Biochemist: The target is a polyketide cyclase from Geobacteraceae: MLTTSLKTVVHAQLDTVWNLLLDRIEHPQLYDSRVNESRVLERFPDGVIREMRMDGLLIRERITVEDEHWTIHSELLEHPDYVGTIDTQVLGTSTQNPMAPLHLDIKLMLEMKEGHREGTVRPDQFLEDSFNDELERIKRKAEELEKVA

The starting design is a 63-residue minibinder: MSEEEIAELLEKLEEALRKRPELFTEFEARALRDAIEALRKGEEIEPYIIKALRRKLRKVEAQ

Co-folded model of the target and the binder:
């Protein structure tokens, strides 16, 4: 079980960051250059089933939006290497100190599939690097928007 | 929200986008246009999208 938390500090307002996370649901190619295509297979009141190709590999996720916790929850329905979940959460949304910057957290709870492709040595580090790149891109987008406003 | 209330929300946001485009990010404008298209097609718009758009309208109207 790979259980890890990737975090960054974001100097932007909650609505700005949250709207980026919502946009990423249906437009992941704008947040990760490895995404070649993406489509929504099914819609629910609380989210979607999304299918995308990343470096040619098929990934299907059940994405759930948890508004009360500022969390986007993803369950991997199909992935070439992993099963499990990915949670993206905005933290520091308390009114206790509204001047404090926000934290954007990606929590991975993944396991390598039995009988996954042989010869894969360290896919967990590769995966973490990919999510760190995405976090940084979201951070930069959000902070650039705040500078212009 | 009723379909009429959703339509009114989207109309107000569309007008605001037209008059004050600097108040909208590219992704906010995209979300609005996607919602307008969904309504035109008679498709349901997810409640979390409606909530996000309502928050945006409140912010725009406060300016």
């Amino acid at each position: 079980m790979l259980t890890t938390s990737l975090k960054t500090v974001v100097h932007a307002q909650l609505d700005t960051v949250w709207n980026l996370l919502l946009d990423r649901i249906e437009h992941p190619q704008l947040y990760d250059s490895r995404v070649n295509e993406s489509r929504v297979l099914e819609r629910f009141p609380d989210g979607v089933i999304r299918e995308m190709r990343m470096d040619g590999l098929l990934i299907r996720e059940r994405i759930t939006v948890e508004d009360e916790h500022w969390t986007i929850h993803s369950e991997l329905l199909e992935h070439p290497d992993y099963v499990g979940t990915i949670d993206t959460q905005v933290l520091g949304t308390s009114t206790q100190n509204p001047m404090a910057p926000l934290h954007l957290d990606i929590k991975l709870m993944l396991e390598m599939k039995e009988g996954h492709r042989e010869g894969t040595v360290r896919p967990d580090q590769f995966l973490e690097d990919s999510f760190n790149d995405e976090l940084e891109r979201i951070k930069r987008k959000a902070e650039e928007l705040e500078k212009v406003a | 929200m009723s379909e009429e209330e959703i339509a009114e929300l989207l109309e107000k946001l569309e007008e605001a986008l037209r008059k004050r485009p600097e108040l909208f990010t590219e992704f906010e404008a995209r979300a609005l246009r996607d919602a307008i298209e969904a309504l035109r097609k008679g498709e349901e718009i997810e409640p979390y999208i409606i909530k996000a758009l309502r928050r945006k309208l409140r912010k725009v109207e406060a300016q």

Where do they meet?

Structural biologist: All the structures and effects I describe are a model's predictions, plausible but unverified. The binder lies against a helical stretch of the target bearing Asp15, Asn19, Leu22, Asp23, Ile25 and Glu26. Alongside are the target's strand and loop residues from Arg43 to Val48, plus Val65 and Asp67. The surface mixes hydrophobic patches with mostly acidic charges.

Biochemist: With the starting design as the parent, what does binder Phe27 to Asn do?

Structural biologist: It is predicted to weaken binding greatly. Phe27, in the binder's second helix, rests against target Asn19, Leu20, Asp23 and Leu145. With Asn, the binder has no reliable placement, probably because a small amide cannot replace the ring's broad surface.

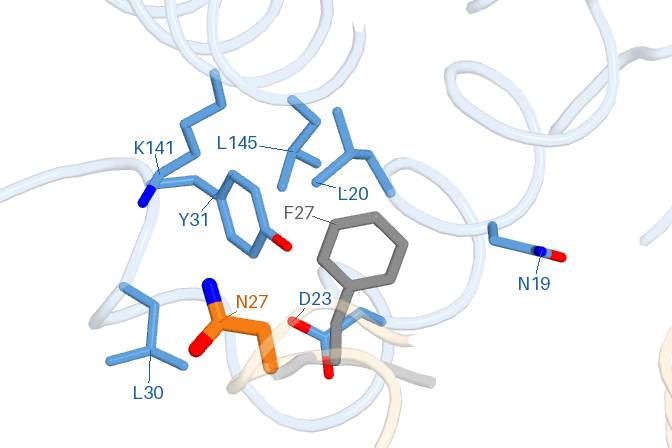
Phe27 to Asn on the parent's pose, with the old side chain gray, the new one orange, and target residues including Asn19, Asp23 and Leu145 blue. Throughout, dashed lines are the polar contacts of just the one model drawn; the text goes by what most predictions agree on, which may be fewer bonds.

Biochemist: And Arg30 to Glu, in the same helix?

Structural biologist: That variant ranks far lower. Arg30 forms a salt bridge with target Asp23 and touches target His27. Glu would bring a negative charge toward that aspartate, which may explain why no convincing complex emerges.

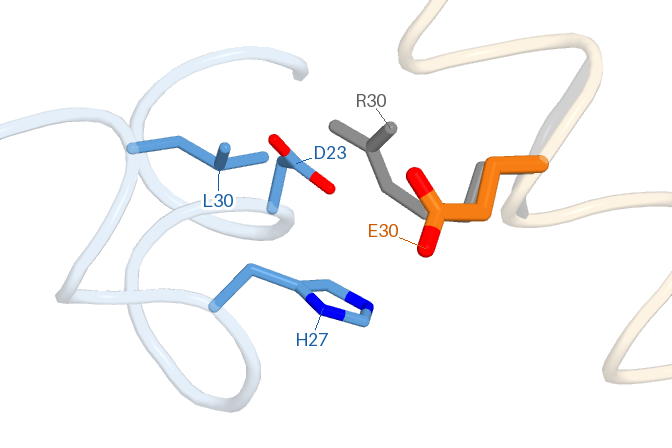
Arg30 to Glu on the parent's pose, with target Asp23, His27 and Leu30.

Biochemist: What about Tyr48 to Met?

Structural biologist: The modelled interaction gets much weaker. From the binder's third helix, Tyr48 nestles among target Leu22, Pro45, Asp46, Gly47 and Val65. Met leaves the docking uncertain, suggesting that a flexible hydrophobic chain is a poor substitute for the flat ring.

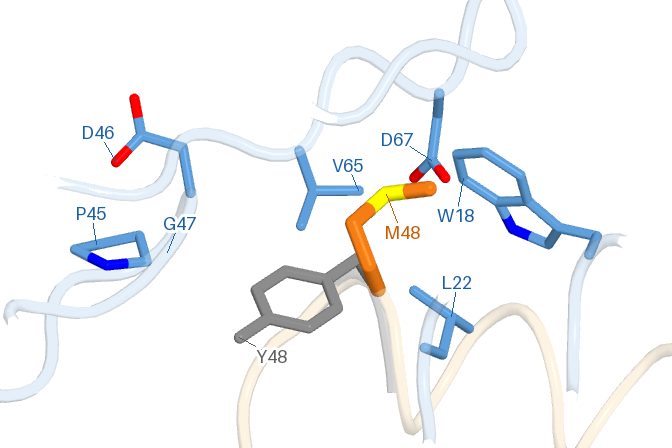
Tyr48 to Met on the parent's pose, near target Leu22, Pro45 and Val65.

Biochemist: How does Arg30 to Leu fare?

Structural biologist: Predicted binding is sharply reduced. Leu cannot keep the salt bridge to target Asp23, and the binder's position becomes doubtful. Losing Arg appears costly even without adding a repelling charge.

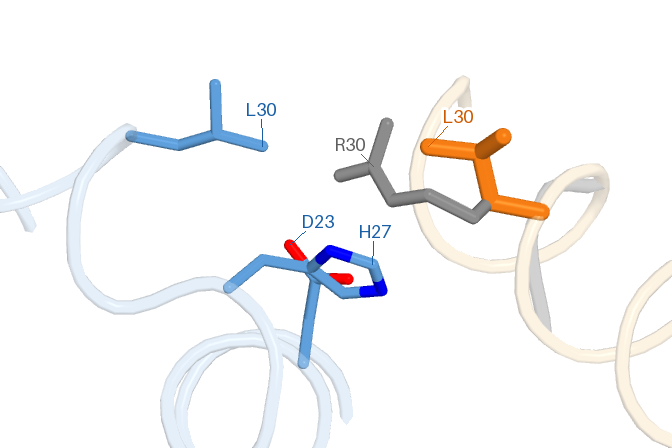
Arg30 to Leu on the parent's pose, beside target Asp23 and His27.

Biochemist: And Tyr48 to Ser?

Structural biologist: It ranks far below the parent. Ser retains a hydroxyl but probably lacks the bulk to reach target Leu22 and Val65 as Tyr does. No dependable arrangement is predicted.

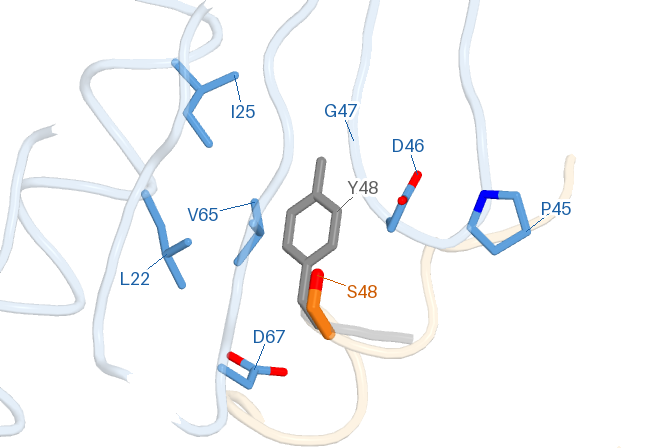
Tyr48 to Ser on the parent's pose, near target Leu22, Asp46 and Val65.

Biochemist: What happens with Arg30 to Asn?

Structural biologist: This is predicted to diminish binding, though less severely than Glu or Leu. Asn is polar, but lacks the reach and charge that pair Arg with target Asp23. The complex is too uncertain to explain the milder loss.

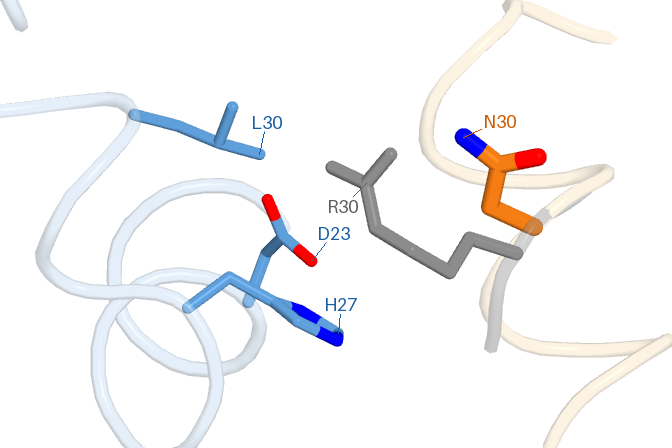
Arg30 to Asn, with target Asp23, His27 and Leu30.

Biochemist: What does Lys51 to Tyr do in the third helix?

Structural biologist: It greatly weakens the modelled interaction. Lys51 makes a salt bridge with target Asp67, whereas the Tyr variant has no clear docking position. A bulky neutral ring presumably suits that carboxylate less than a flexible cation does.

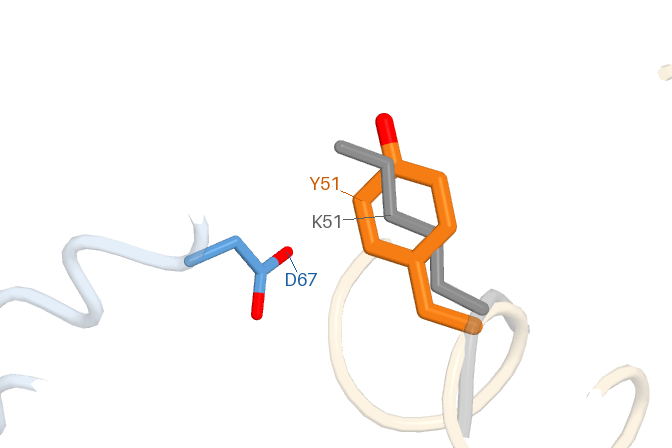
Lys51 to Tyr on the parent's pose, beside target Asp67.

Biochemist: And Glu46 to Ser, in the binder loop before that helix?

Structural biologist: The variant ranks lower. Glu46 has mixed surroundings, forming a salt bridge with target Arg43 while sitting near the like charge of target Glu26. Ser removes both attraction and repulsion, apparently without enough in return, and its contacts cannot be assigned reliably.

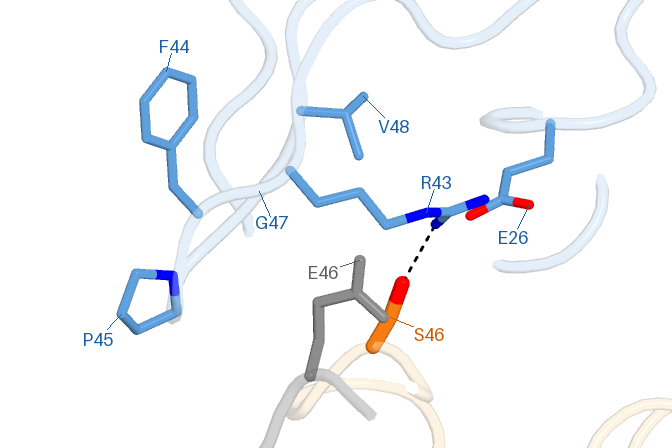
Glu46 to Ser, with target Glu26, Arg43 and Phe44.

Biochemist: How about Phe27 to His?

Structural biologist: Predicted binding falls steeply. His is aromatic, but smaller and more polar than Phe, so it may cover the target surface around Asn19 and Asp23 poorly. The binder's placement is unresolved.

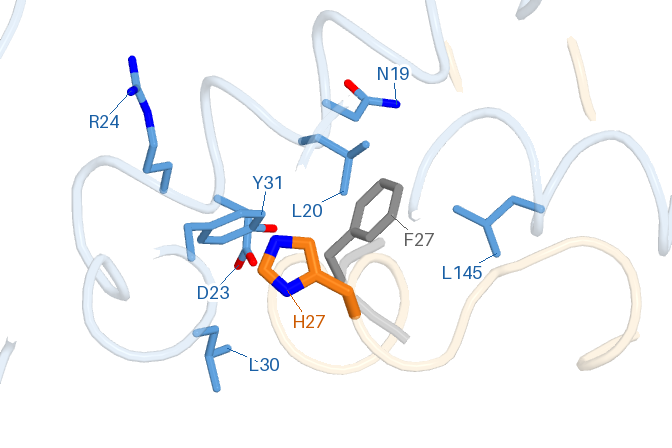
Phe27 to His on the parent's pose, near target Asn19, Asp23 and Leu145.

Biochemist: What about Pro47 to Asn, in the third helix?

Structural biologist: The modelled interaction gets much stronger, and this variant becomes the parent. Pro47 simply leans on target Pro45. Asn keeps that contact and adds a hydrogen bond between their backbones. Proline has no backbone NH to donate, so supplying one probably explains the gain.

The interface also adjusts. Binder Phe27 trades target Leu20 and Leu145 for Leu22, binder Tyr48 gains target Ile25, and binder Glu28 loses its hydrogen bond to target Asn19.

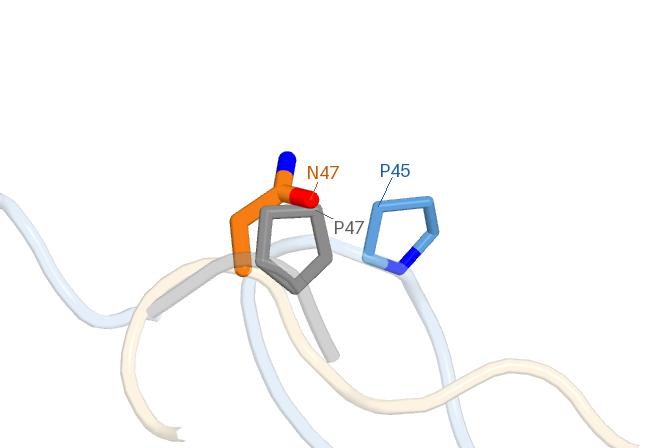
Pro47 to Asn, beside target Pro45.

Biochemist: On that parent, what does Glu46 to Asn do?

Structural biologist: It is predicted to strengthen binding, and is carried forward. The salt bridge to target Arg43 gives way to a hydrogen bond and packing with that residue, and Asn also hydrogen bonds to the target backbone at Phe44 and Gly47. The like-charge pairing with target Glu26 disappears. Together these changes seem to outweigh the lost bridge and a lost contact between binder Tyr48 and target Gly47.

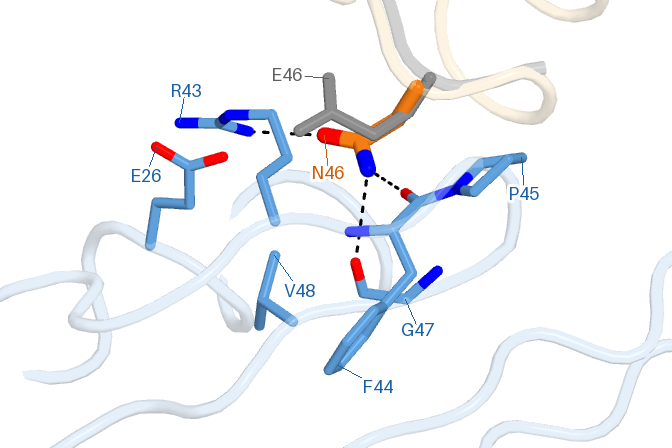
Glu46 to Asn, with target Glu26, Arg43, Phe44 and Gly47.

Biochemist: And Asn46 to Ile?

Structural biologist: That ranks far lower than the new parent. Ile's branched hydrocarbon cannot reproduce the amide's hydrogen bonds to target Arg43, Phe44 and Gly47, a likely reason the docking becomes unreliable.

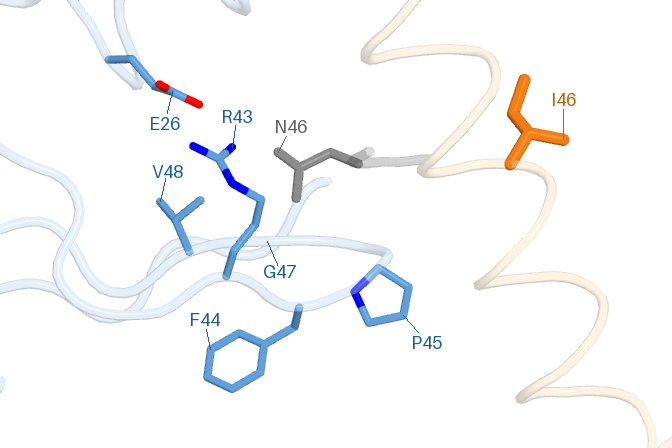
Asn46 to Ile on the parent's pose, near target Arg43, Phe44 and Gly47.

Biochemist: What of Asn46 to Leu?

Structural biologist: Predicted binding is again greatly reduced, with no well-defined complex. Leu resembles Asn in shape, which suggests that the target's Arg43 and nearby backbone need polar partners more than they need space filled.

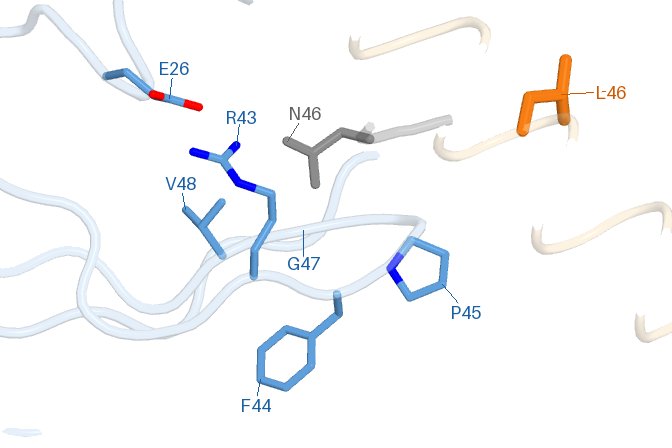
Asn46 to Leu on the parent's pose, near target Arg43, Phe44 and Gly47.

Biochemist: How does Asn47 to Pro fare?

Structural biologist: The reversal makes the modelled interaction much weaker. Restoring proline removes the NH available to target Pro45, and the binder's position is no longer trustworthy. That supports a role for the backbone hydrogen bond, even with binder Asn46 present.

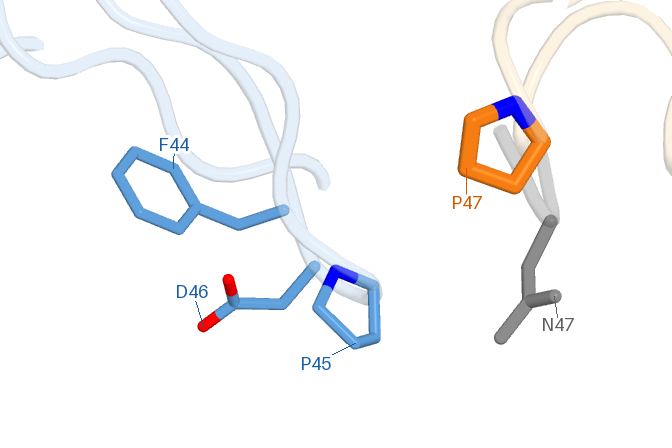
Asn47 to Pro, with target Phe44, Pro45 and Asp46.

Biochemist: And Phe27 to Ser?

Structural biologist: It is predicted to diminish binding substantially. In this parent, Phe27 covers target Asn19, Leu22 and Asp23, while Ser reaches only Asp23. Elsewhere, binder Arg30 gains contact with target Leu30, and binder Asp34 hydrogen bonds to target His27 but approaches the like charge of target Glu26. Binder Asn46 also stops packing against target Arg43. The new contacts apparently cannot make up for the missing ring.

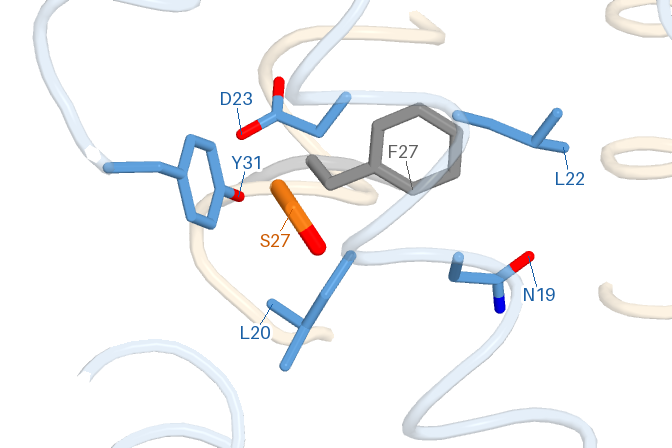
Phe27 to Ser, with target Asn19, Leu22 and Asp23.

Biochemist: What happens with Tyr48 to Glu?

Structural biologist: This variant ranks much lower. Tyr48 now lies against target Leu22, Ile25, Asp46 and Val65. Glu would put a carboxylate among hydrophobic groups and beside an acid, a plausible mismatch, although the prediction settles on no clear arrangement.

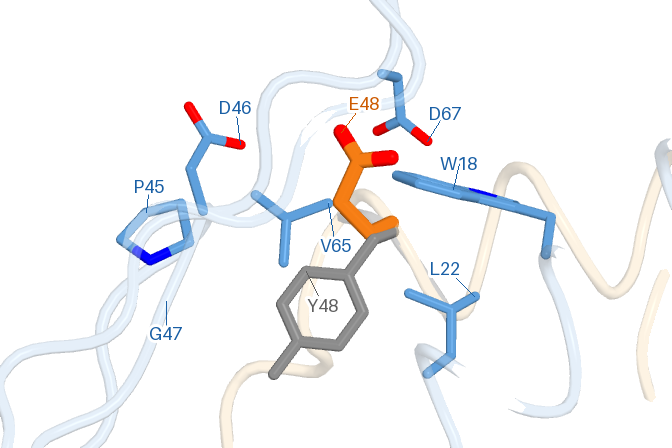
Tyr48 to Glu on the parent's pose, near target Leu22, Asp46 and Val65.

Biochemist: And Glu44 to Val, in the binder's loop?

Structural biologist: Predicted binding is improved, and the substitution is kept. Glu44 touches target Phe44 and Pro45, whereas Val sits against target Arg43. A compact hydrophobic group may suit the aliphatic part of that arginine, but the contacts alone do not clearly explain the gain.

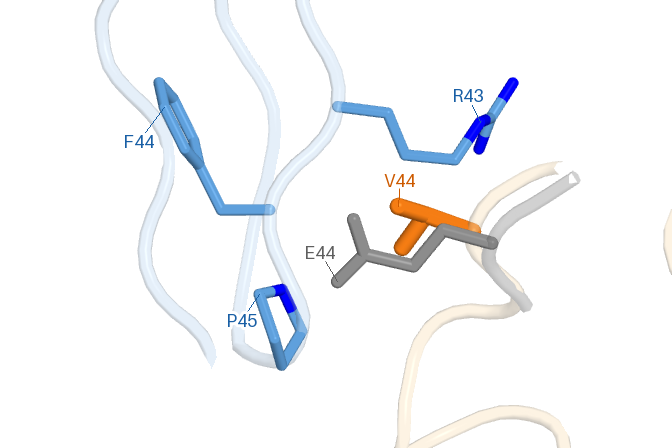
Glu44 to Val, with target Arg43, Phe44 and Pro45.

Biochemist: Which design ranks highest overall?

Structural biologist: The one combining Glu44 to Val, Glu46 to Asn and Pro47 to Asn. It ranks far above the starting design, and its interface is confidently predicted. Its sequence is: MSEEEIAELLEKLEEALRKRPELFTEFEARALRDAIEALRKGEVINNYIIKALRRKLRKVEAQ

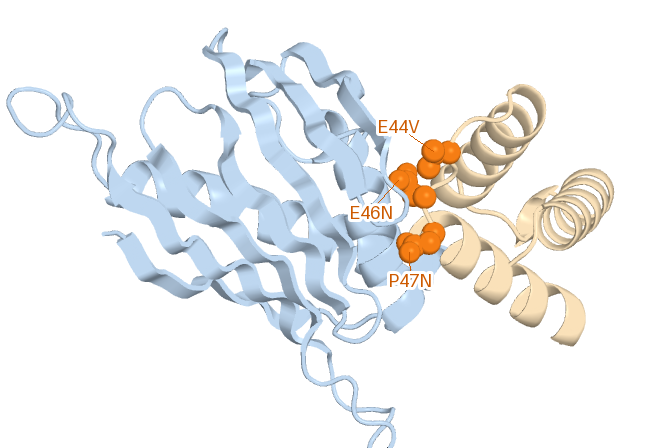
The whole final complex, with the target pale blue, the binder pale orange, and the substituted Val44, Asn46 and Asn47 side chains as orange spheres.

Biochemist: So what does this target want from a binder?

Structural biologist: The predictions favor aromatic anchors, with Phe27 against target Asn19, Leu22 and Asp23, and Tyr48 against target Leu22, Ile25 and Val65. They also favor long, positive side chains facing the acids: Arg30 for target Asp23 and Lys51 for target Asp67. Binder Arg55 and Lys59 pair with target Asp15, though no variant tests their contribution.

Along the target segment from Arg43 to Gly47, the preferred binder has a compact Val at 44, a neutral, hydrogen-bonding Asn at 46, and a free backbone NH at 47. Asn supplies that NH here, and whether other residues would serve equally well is untested.

On the binder, the predictions argue against smaller or more polar replacements for Phe27, removing the ring at 48, losing the positive charge at 30 or 51, hydrocarbon side chains at 46, and proline at 47.